# Side-chain changes in a nanobody against a response regulator receiver protein

An isoleucine at the start of a helix, just after a proline, is the landmark of this site on a response regulator receiver protein from the Parcubacteria group. Beside it lie a second helix, with both hydrophobic and charged side chains, and loops bearing acidic residues.

Target sequence: MRIVIVEDEIALVKVLGEKFKREGFDVSVATNGEDAVRVIRSQEPDLVLLDLILPKKDGFAVLSELAGKKATIPVVVLSNLGQAEDERKAKELGAVDYLVKTQHPINEVVEKVRGHLMSRSK

Starting nanobody: EVQLVESGGGLVQPGGSLTLSCAASGFTFSIYVMAWYRQAPGKKRELVAAIYSDGTAYYMDSVKGRFTISRDNAKNSVYLQMNSLRAEDTAVYYCARLEFGGNGEGSWGQGTLVTVSS

In silico complex, binder last:
């Protein structure tokens, strides 16, 4: 299974990406919103892990563009914001989950992603 | 309140060794990825190594094979064994709980200075 991680913080990308690789996933990374759309289209991943705060094209714009393409790829949103407005907007744009970064250790994020992938494959 | 206290830094000759320690408190230590960062003068702070909750480790390329990160969940402690030290390893070393969205400004401790000099 293939995951695209869209996150601009290099330390987090490396640690999270390595964890997913050890769990048996193929991992691709985009560090800004413009690259995210290109990487998602070329890699055709089974899931996207998307940070909302990105350079060049914000995560809401990425999410909106994916929804407009009738993409069926599940998108799990990561955010440093715990506001209900941001979560509501992300889910309206088609996100399958919304994780507040400070509430979820890396192992928990991996398990939630695995759960969404298992659900989808049924 | 999250607290992270680094110790074990010092002056060492090239090729020498040091062990850094970090005492952690104020959070459930055993479920988080812990990390060592370093910052040389005039440079950005960079990730050196991380240790996952299950004890597996990640290393930046330039320290792989020379540094070993470890943790003791019973003591809420993280360690960095540094071998074959080089001049470019000179920096202030910081212990951190690795979080999404980066370390907050208020979560960095004083750090511990490592100087590698002949």

All structures and effects on binding described here were computed, not measured. Numbering runs sequentially along each chain and follows no antibody scheme.

In the starting model, binder V33 lay against that isoleucine, target I106, while binder I31 and Y32 covered target P105. CDR2 and part of the framework faced the target helix carrying A11, V15, K19 and R22. Each step changed the running best nanobody and was compared with it.

## Step 1: Y52H

Y52H replaced a CDR2 tyrosine that rested on target V15 and K19 and hydrogen-bonded to the V15 backbone. The variant ranked worse and was dropped. It had no reliable docking position, so its contacts could not be read. Histidine may have been too short and polar to fill the tyrosine's role.

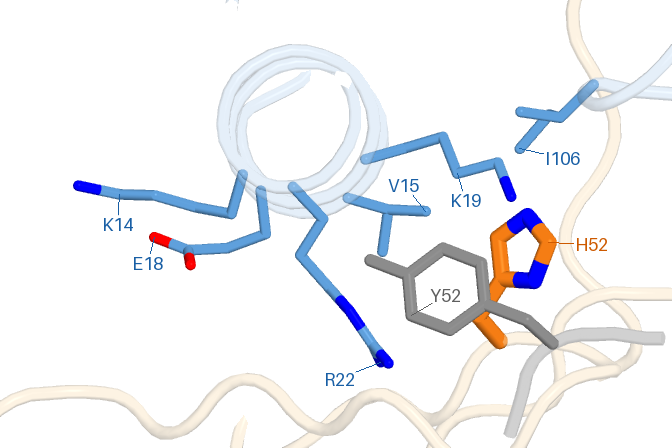
Y52H, with the old side chain in gray, the new one in orange and target residues including V15, K19 and R22 in blue. Each close-up shows one of several predicted models, with close polar atoms joined by dashes; the text goes by what most predictions agree on, which may be fewer bonds.

## Step 2: L98M

In CDR3, a leucine touching target V15 became methionine. This change was predicted to stabilize the complex and gave a new running best. Binder M98 kept V15 and also reached target I106. Its flexible, unbranched chain probably fitted between the two helices more easily.

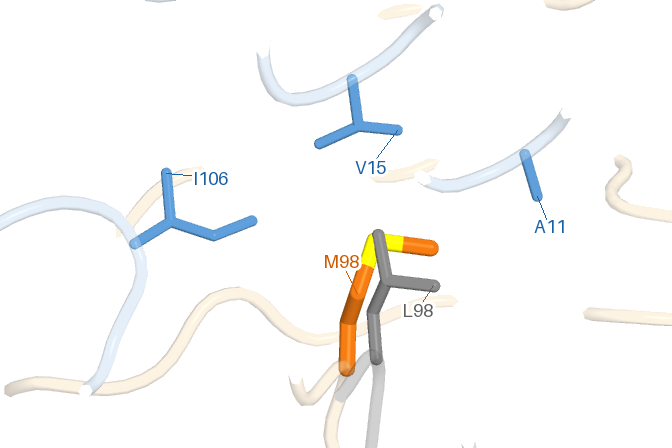
L98M beside target A11, V15 and I106.

## Step 3: F100D

Aspartate replaced CDR3 F100, which had lain against target L12, L16, K101, P105, I106 and V109. The design was a far better predicted binder and became the running best.

Binder D100 only grazed target T102, but its neighbors gained contacts. Binder M98 reached target A11, while binder E99 settled on target P105 and hydrogen-bonded to the I106 backbone. The phenyl ring, for all its contacts, may have been a wedge that kept the rest of the loop from seating.

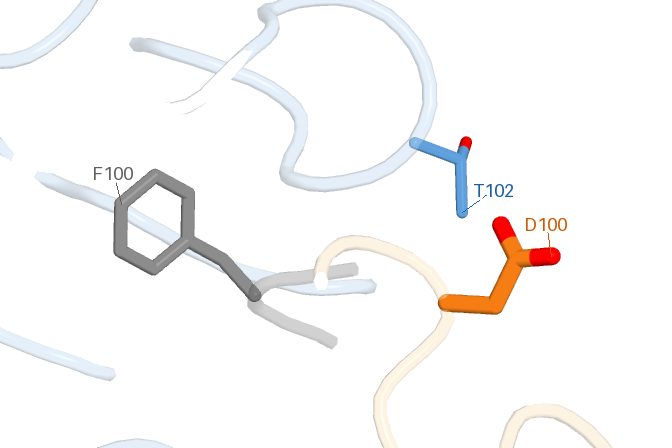
F100D near target T102, with the old binder laid onto the new pose.

## Step 4: N103D

N103D put a charge on a CDR3 residue that had no consistent target contact at this stage. It ranked far worse and was discarded. Binder D103 hydrogen-bonded to target N80, while framework Y37 lost target A11. The likely problem was repulsion, since the new carboxylate sat near target E7, D8, E9 and D51.

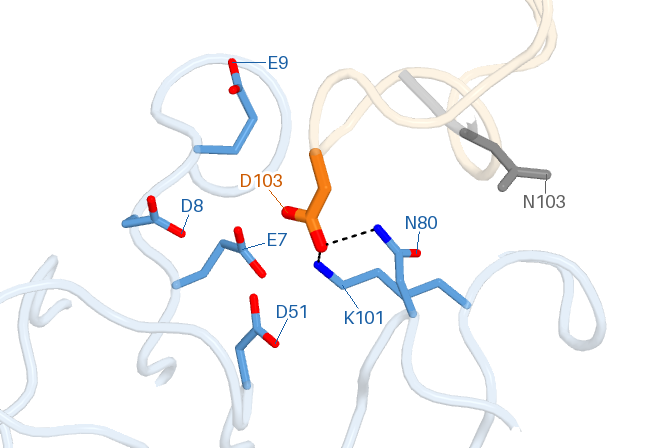
N103D near target D8, D51, N80 and K101, with the old binder overlaid on the new pose.

## Step 5: I31W and D54S

This step changed CDR1 I31, which touched target P105, and CDR2 D54, which formed a salt bridge with target K19. The pair was predicted to bind far worse, and neither change was kept.

The nanobody docked differently. Its W31 met target E34 and K57 and made a backbone-to-backbone hydrogen bond with target D58, while its S54 met target F60 and K89. Added bulk, the missing charge or both could have disfavored the original pose.

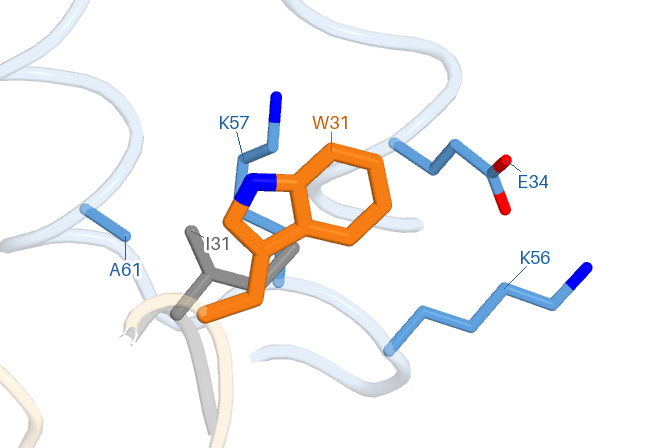
I31W near target E34, K56, K57 and A61, with the old binder superimposed on the new pose.

## Step 6: Y52W

Tryptophan took the place of binder Y52, with its packing on target V15 and K19 and its bond to the V15 backbone. The result was a poorer predicted binder, so tyrosine stayed.

Binder W52 additionally reached target L16, I106 and N107 but lacked the hydrogen bond. Framework Y37 and M60 lost target A11 and K14, respectively, and binder T56 went from bonding with target R22 to simply touching it. The larger ring seems to have disturbed the fit along the helix.

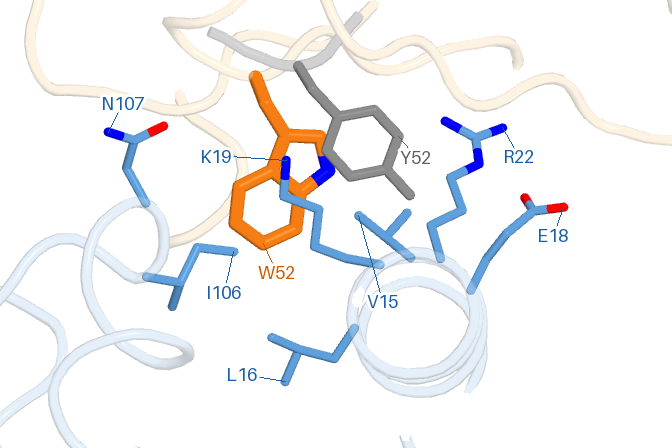
Y52W among target V15, L16, K19, I106 and N107.

## Step 7: D100L

D100L put a hydrophobic side chain where the binder's aspartate had just brushed target T102. It was predicted to destabilize the complex and was set aside. Binder L100 contacted target L12, K101 and I106, but the pose shifted: binder I31 and E99 lost target P105, and binder Y37 lost target A11. As with phenylalanine, filling this spot apparently cost more than it gained.

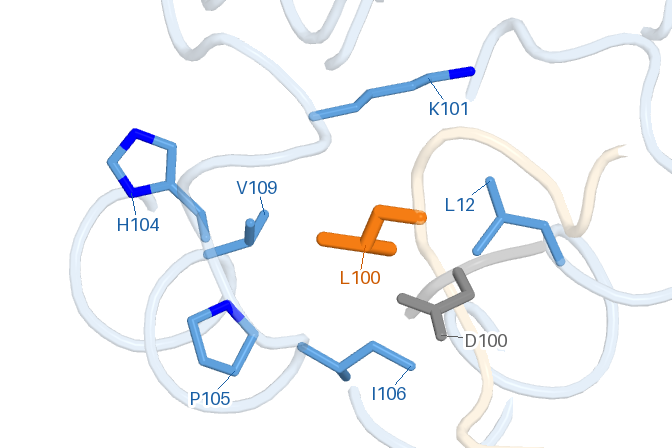
D100L near target L12, K101 and I106, with the old binder laid onto the new pose.

## Step 8: T56S and G101R

CDR2 T56, hydrogen-bonded to target R22, became serine, and CDR3 G101, in faint contact with target E9, became arginine. The design ranked better, and both changes entered the running best.

Binder S56 only skimmed R22, and binder R101 lightly touched target E9, L12 and K101. These contacts did not explain the gain. A positive charge near the acidic loops might have helped, but neither change was tested alone.

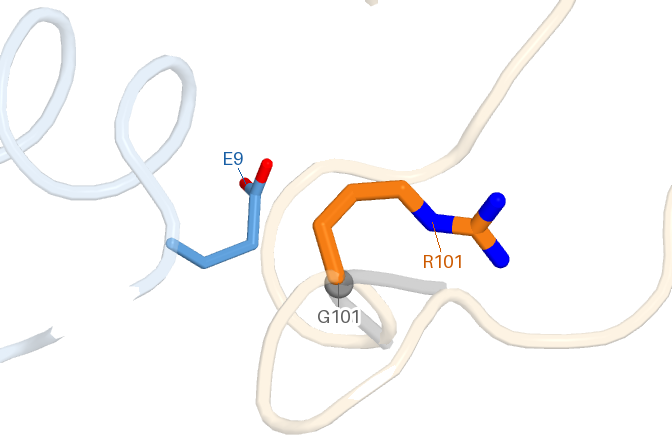
G101R beside target E9.

## Step 9: V33M and R101S

Methionine replaced CDR1 V33, which sat on target I106, and serine replaced binder R101, which grazed target E9, L12 and K101. Together they ranked far worse and were dropped. No dependable pose emerged. Crowding at I106 or loss of the positive charge could have been responsible, and this step could not separate them.

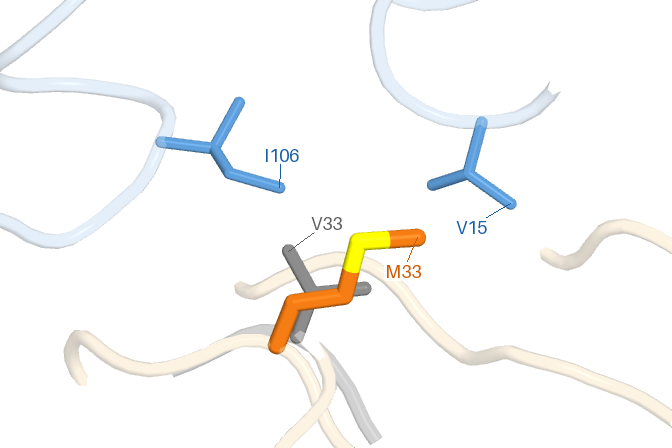
V33M with target V15 and I106.

## Step 10: M98V

Binder M98, by now lying against target L12 and V15, was shortened to valine. The change was predicted to destabilize the complex greatly, so methionine remained. Binder V98 still touched both residues as well as target I106, leaving the loss unexplained by contacts alone. Branching close to the backbone may have constrained CDR3 or filled the space less well.

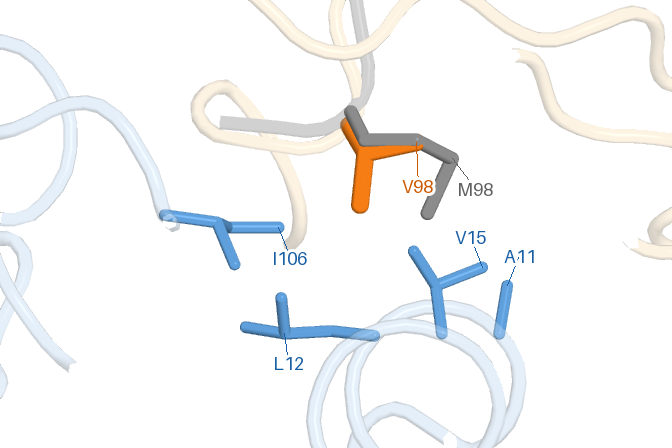
M98V facing target A11, L12, V15 and I106.

## Step 11: A57E

A57E altered a CDR2 residue whose backbone hydrogen-bonded to target R22. Predicted binding was about the same, and the running best stood. Binder E57 made the same backbone bond and added no salt bridge, which suggested that the side chain mattered little here.

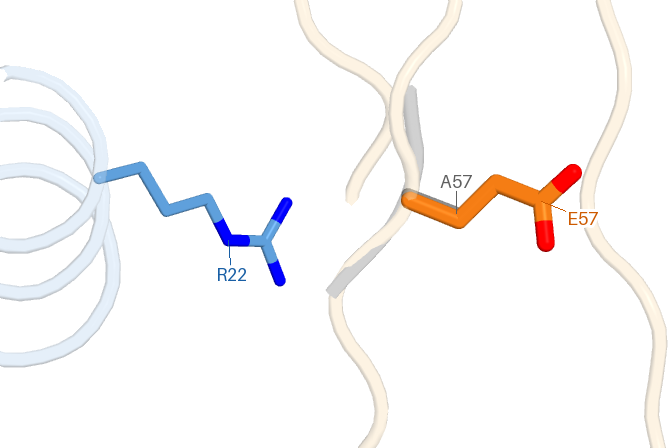
A57E next to target R22.

## Step 12: E105A

CDR3 E105, which had no lasting contact with the target, was trimmed to alanine. The variant ranked about level and was not adopted. Binder A105 made only glancing contact with target N80, as might be expected at the edge of an interface.

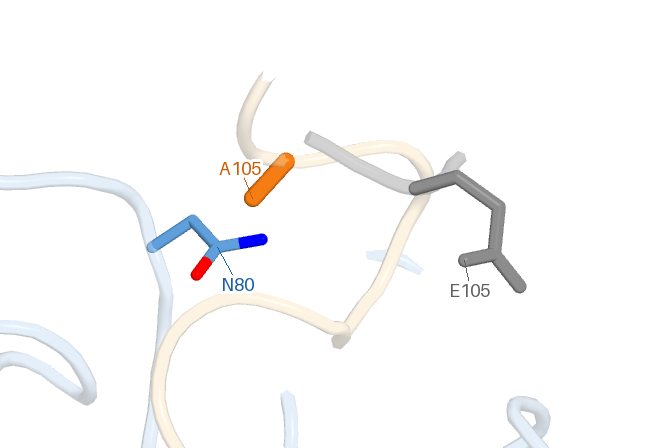
E105A near target N80, with the old binder overlaid on the new pose.

## Step 13: R101K

Lysine replaced binder R101, which lightly touched target E9, L12 and K101. The two designs were comparable predicted binders, and arginine stayed. The lysine brushed target E9 and L12. Either long, positive side chain apparently served in this loosely engaged position.

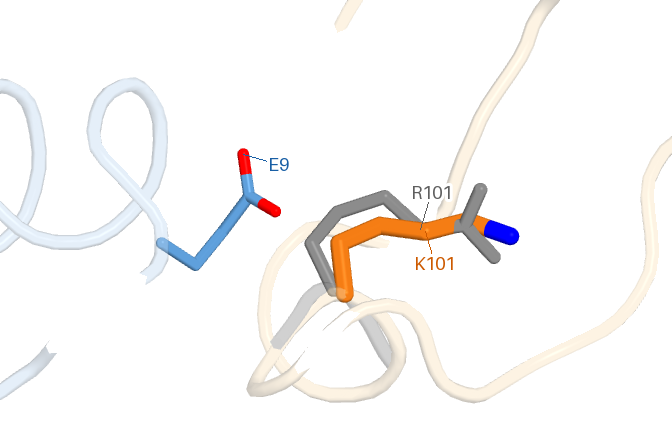
R101K beside target E9.

## Step 14: V33L

V33L added one carbon to the CDR1 residue resting on target I106. This variant was predicted to bind far worse and was rejected. Binder L33 reached target V15 as well as I106, and binder Y32 gained a hydrogen bond to the backbone of target T102. However, binder Y58 and M60 both lost target K14. Extra bulk in the middle of the interface may have lifted that edge.

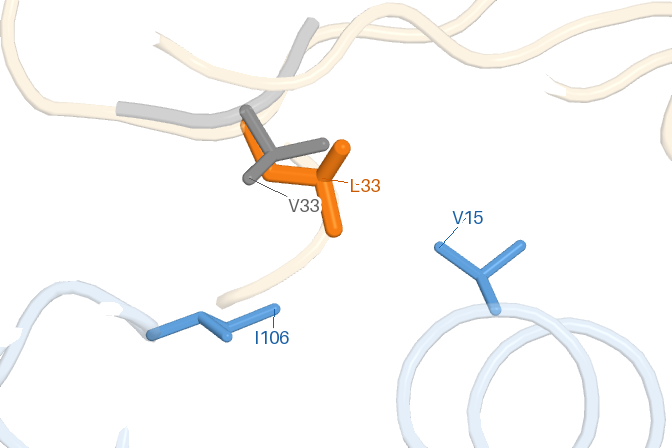
V33L against target V15 and I106.

## Step 15: Y52F and M98L

Binder Y52, stacked on target V15 and K19 and bonded to the V15 backbone, lost its hydroxyl, while binder M98, on target L12 and V15, returned to leucine. The combination ranked far worse and was not kept.

Both new side chains retained those packing partners, but the hydrogen bond vanished, as did the salt bridge from binder D54 to target K19. Leucine had already ranked below methionine in step 2, so the loss could not be assigned to the hydroxyl alone.

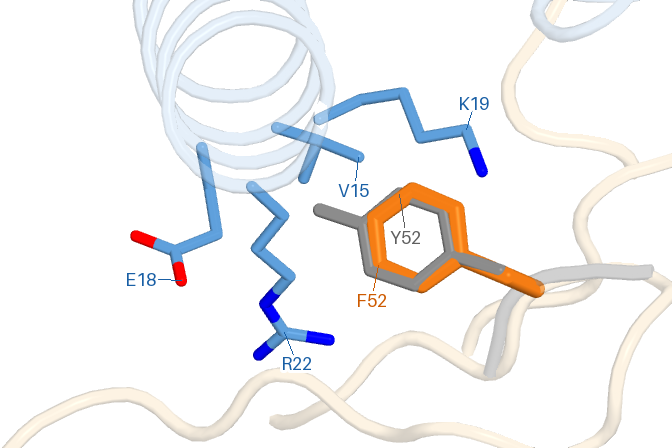
Y52F with target V15, E18, K19 and R22.

## Step 16: E99Y

Tyrosine replaced CDR3 E99, which lay on target P105 and I106 and hydrogen-bonded to the I106 backbone. It made a far poorer predicted binder, and glutamate was retained.

Binder Y99 spread onto target L12 and K101 as well, and its hydrogen bond went to the backbone of target H104 instead. Binder Y32 also gained a bond to the target T102 backbone. A carboxylate suits the exposed backbone amides at the start of a helix, and the added contacts probably could not replace that interaction.

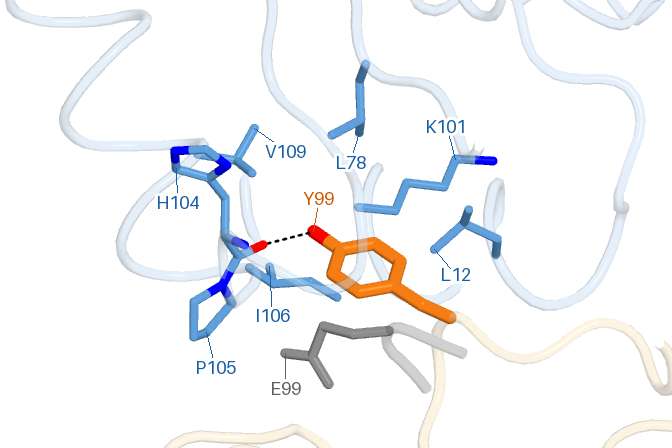
E99Y among target L12, K101, H104, P105 and I106.

## Step 17: Y32Q

In CDR1, the tyrosine covering target P105 became glutamine. The design ranked worse, leaving the running best unchanged. Binder Q32 hardly reached the proline, although binder R101 gained firmer contact with target L12. Aromatic rings stack well on proline, and a flexible amide was likely a poor substitute.

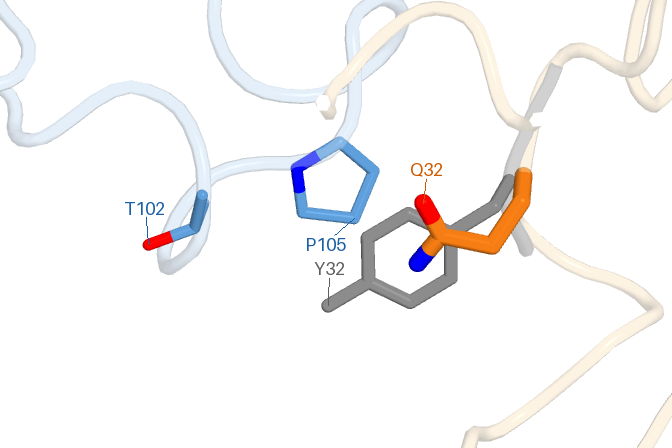
Y32Q near target T102 and P105.

## Step 18: Y52L

Y52L put an aliphatic side chain in place of the binder ring that contacted target V15 and K19 and bonded to the V15 backbone. It was predicted to bind far worse and was dropped. The nanobody could not be placed with confidence. Leucine has neither ring nor hydroxyl, and the variants at this position together suggested a need for tyrosine's particular shape and bonding reach.

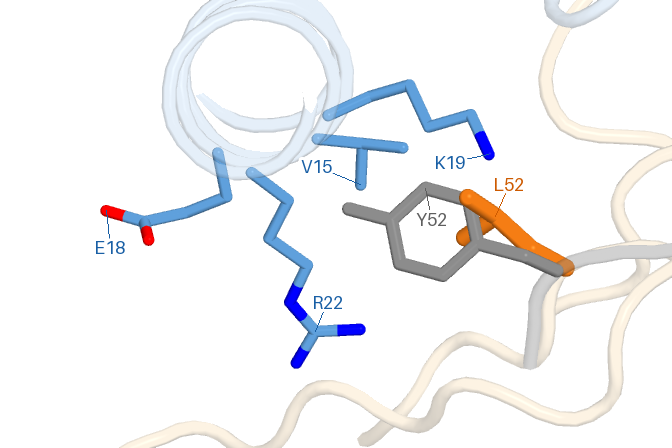
Y52L with target V15, E18, K19 and R22.

## Step 19: A57T and E105H

Binder A57, bonded through its backbone to target R22, became threonine, and binder E105, without a regular target partner, became histidine. The ranking hardly moved, and neither change was carried forward. Binder T57 kept the backbone bond, and binder H105 leaned on target N80. Both positions again appeared tolerant.

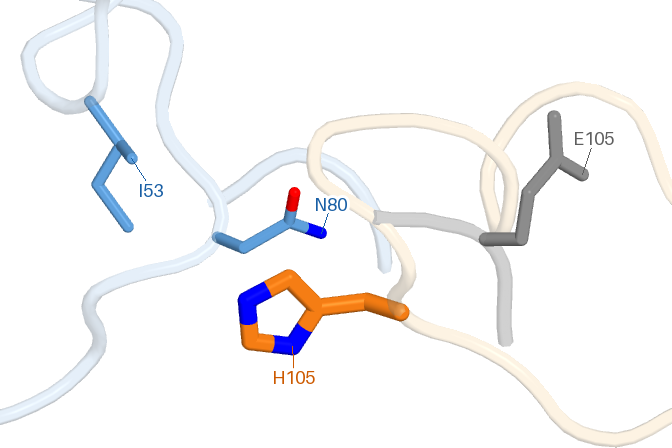
E105H near target I53 and N80, with the old binder superimposed on the new pose.

## The overall best design

The design from step 8 finished on top, carrying T56S, L98M, F100D and G101R. It ranked far better than the start, and its interface was predicted with confidence.

Final sequence: EVQLVESGGGLVQPGGSLTLSCAASGFTFSIYVMAWYRQAPGKKRELVAAIYSDGSAYYMDSVKGRFTISRDNAKNSVYLQMNSLRAEDTAVYYCARMEDRGNGEGSWGQGTLVTVSS

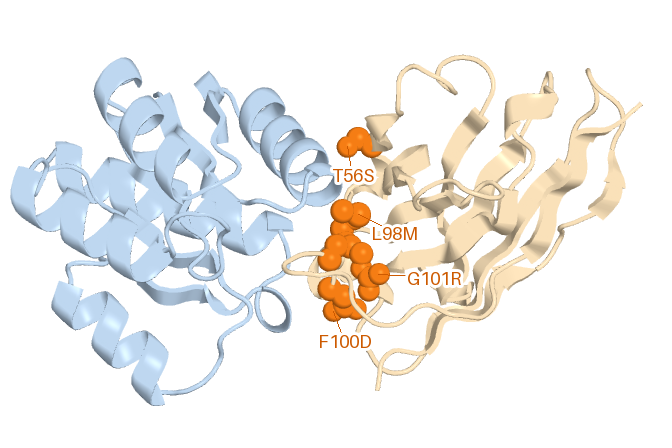
The whole final complex, with the target in pale blue, the binder in pale orange and side chains that differ from the start as orange spheres.

## What this target wants from a binder

Around target P105 and I106, the predictions favored a compact valine at binder position 33, an aromatic ring at 32 and a glutamate at 99 bonding to the I106 backbone. Binder I31 added packing on the proline.

Along the other helix, they favored tyrosine at binder position 52, bonded to the target V15 backbone, and flexible methionine at 98, against target L12 and V15. In the final model, binder D54 paired with target K19, binder Y37 and L47 covered target A11, and binder Y58 and M60 covered target K14.

At the acidic loops, neutral asparagine was preferred to aspartate at binder position 103. In the final model it hydrogen-bonded to target D8, D51, N80, K101 and the I53 backbone. Binder positions 57 and 105 tolerated the changes tried, and 101 accepted lysine about as well as arginine.

The predictions argued against extra bulk at binder position 33, branched replacements at 98, tyrosine at 99 and negative charge at 103. At 100, they preferred an aspartate that scarcely met the target to phenylalanine or leucine. Larger side chains repeatedly touched more of the target yet ranked worse, so a new contact should be weighed against the backbone hydrogen bonds and neighboring packing it may displace.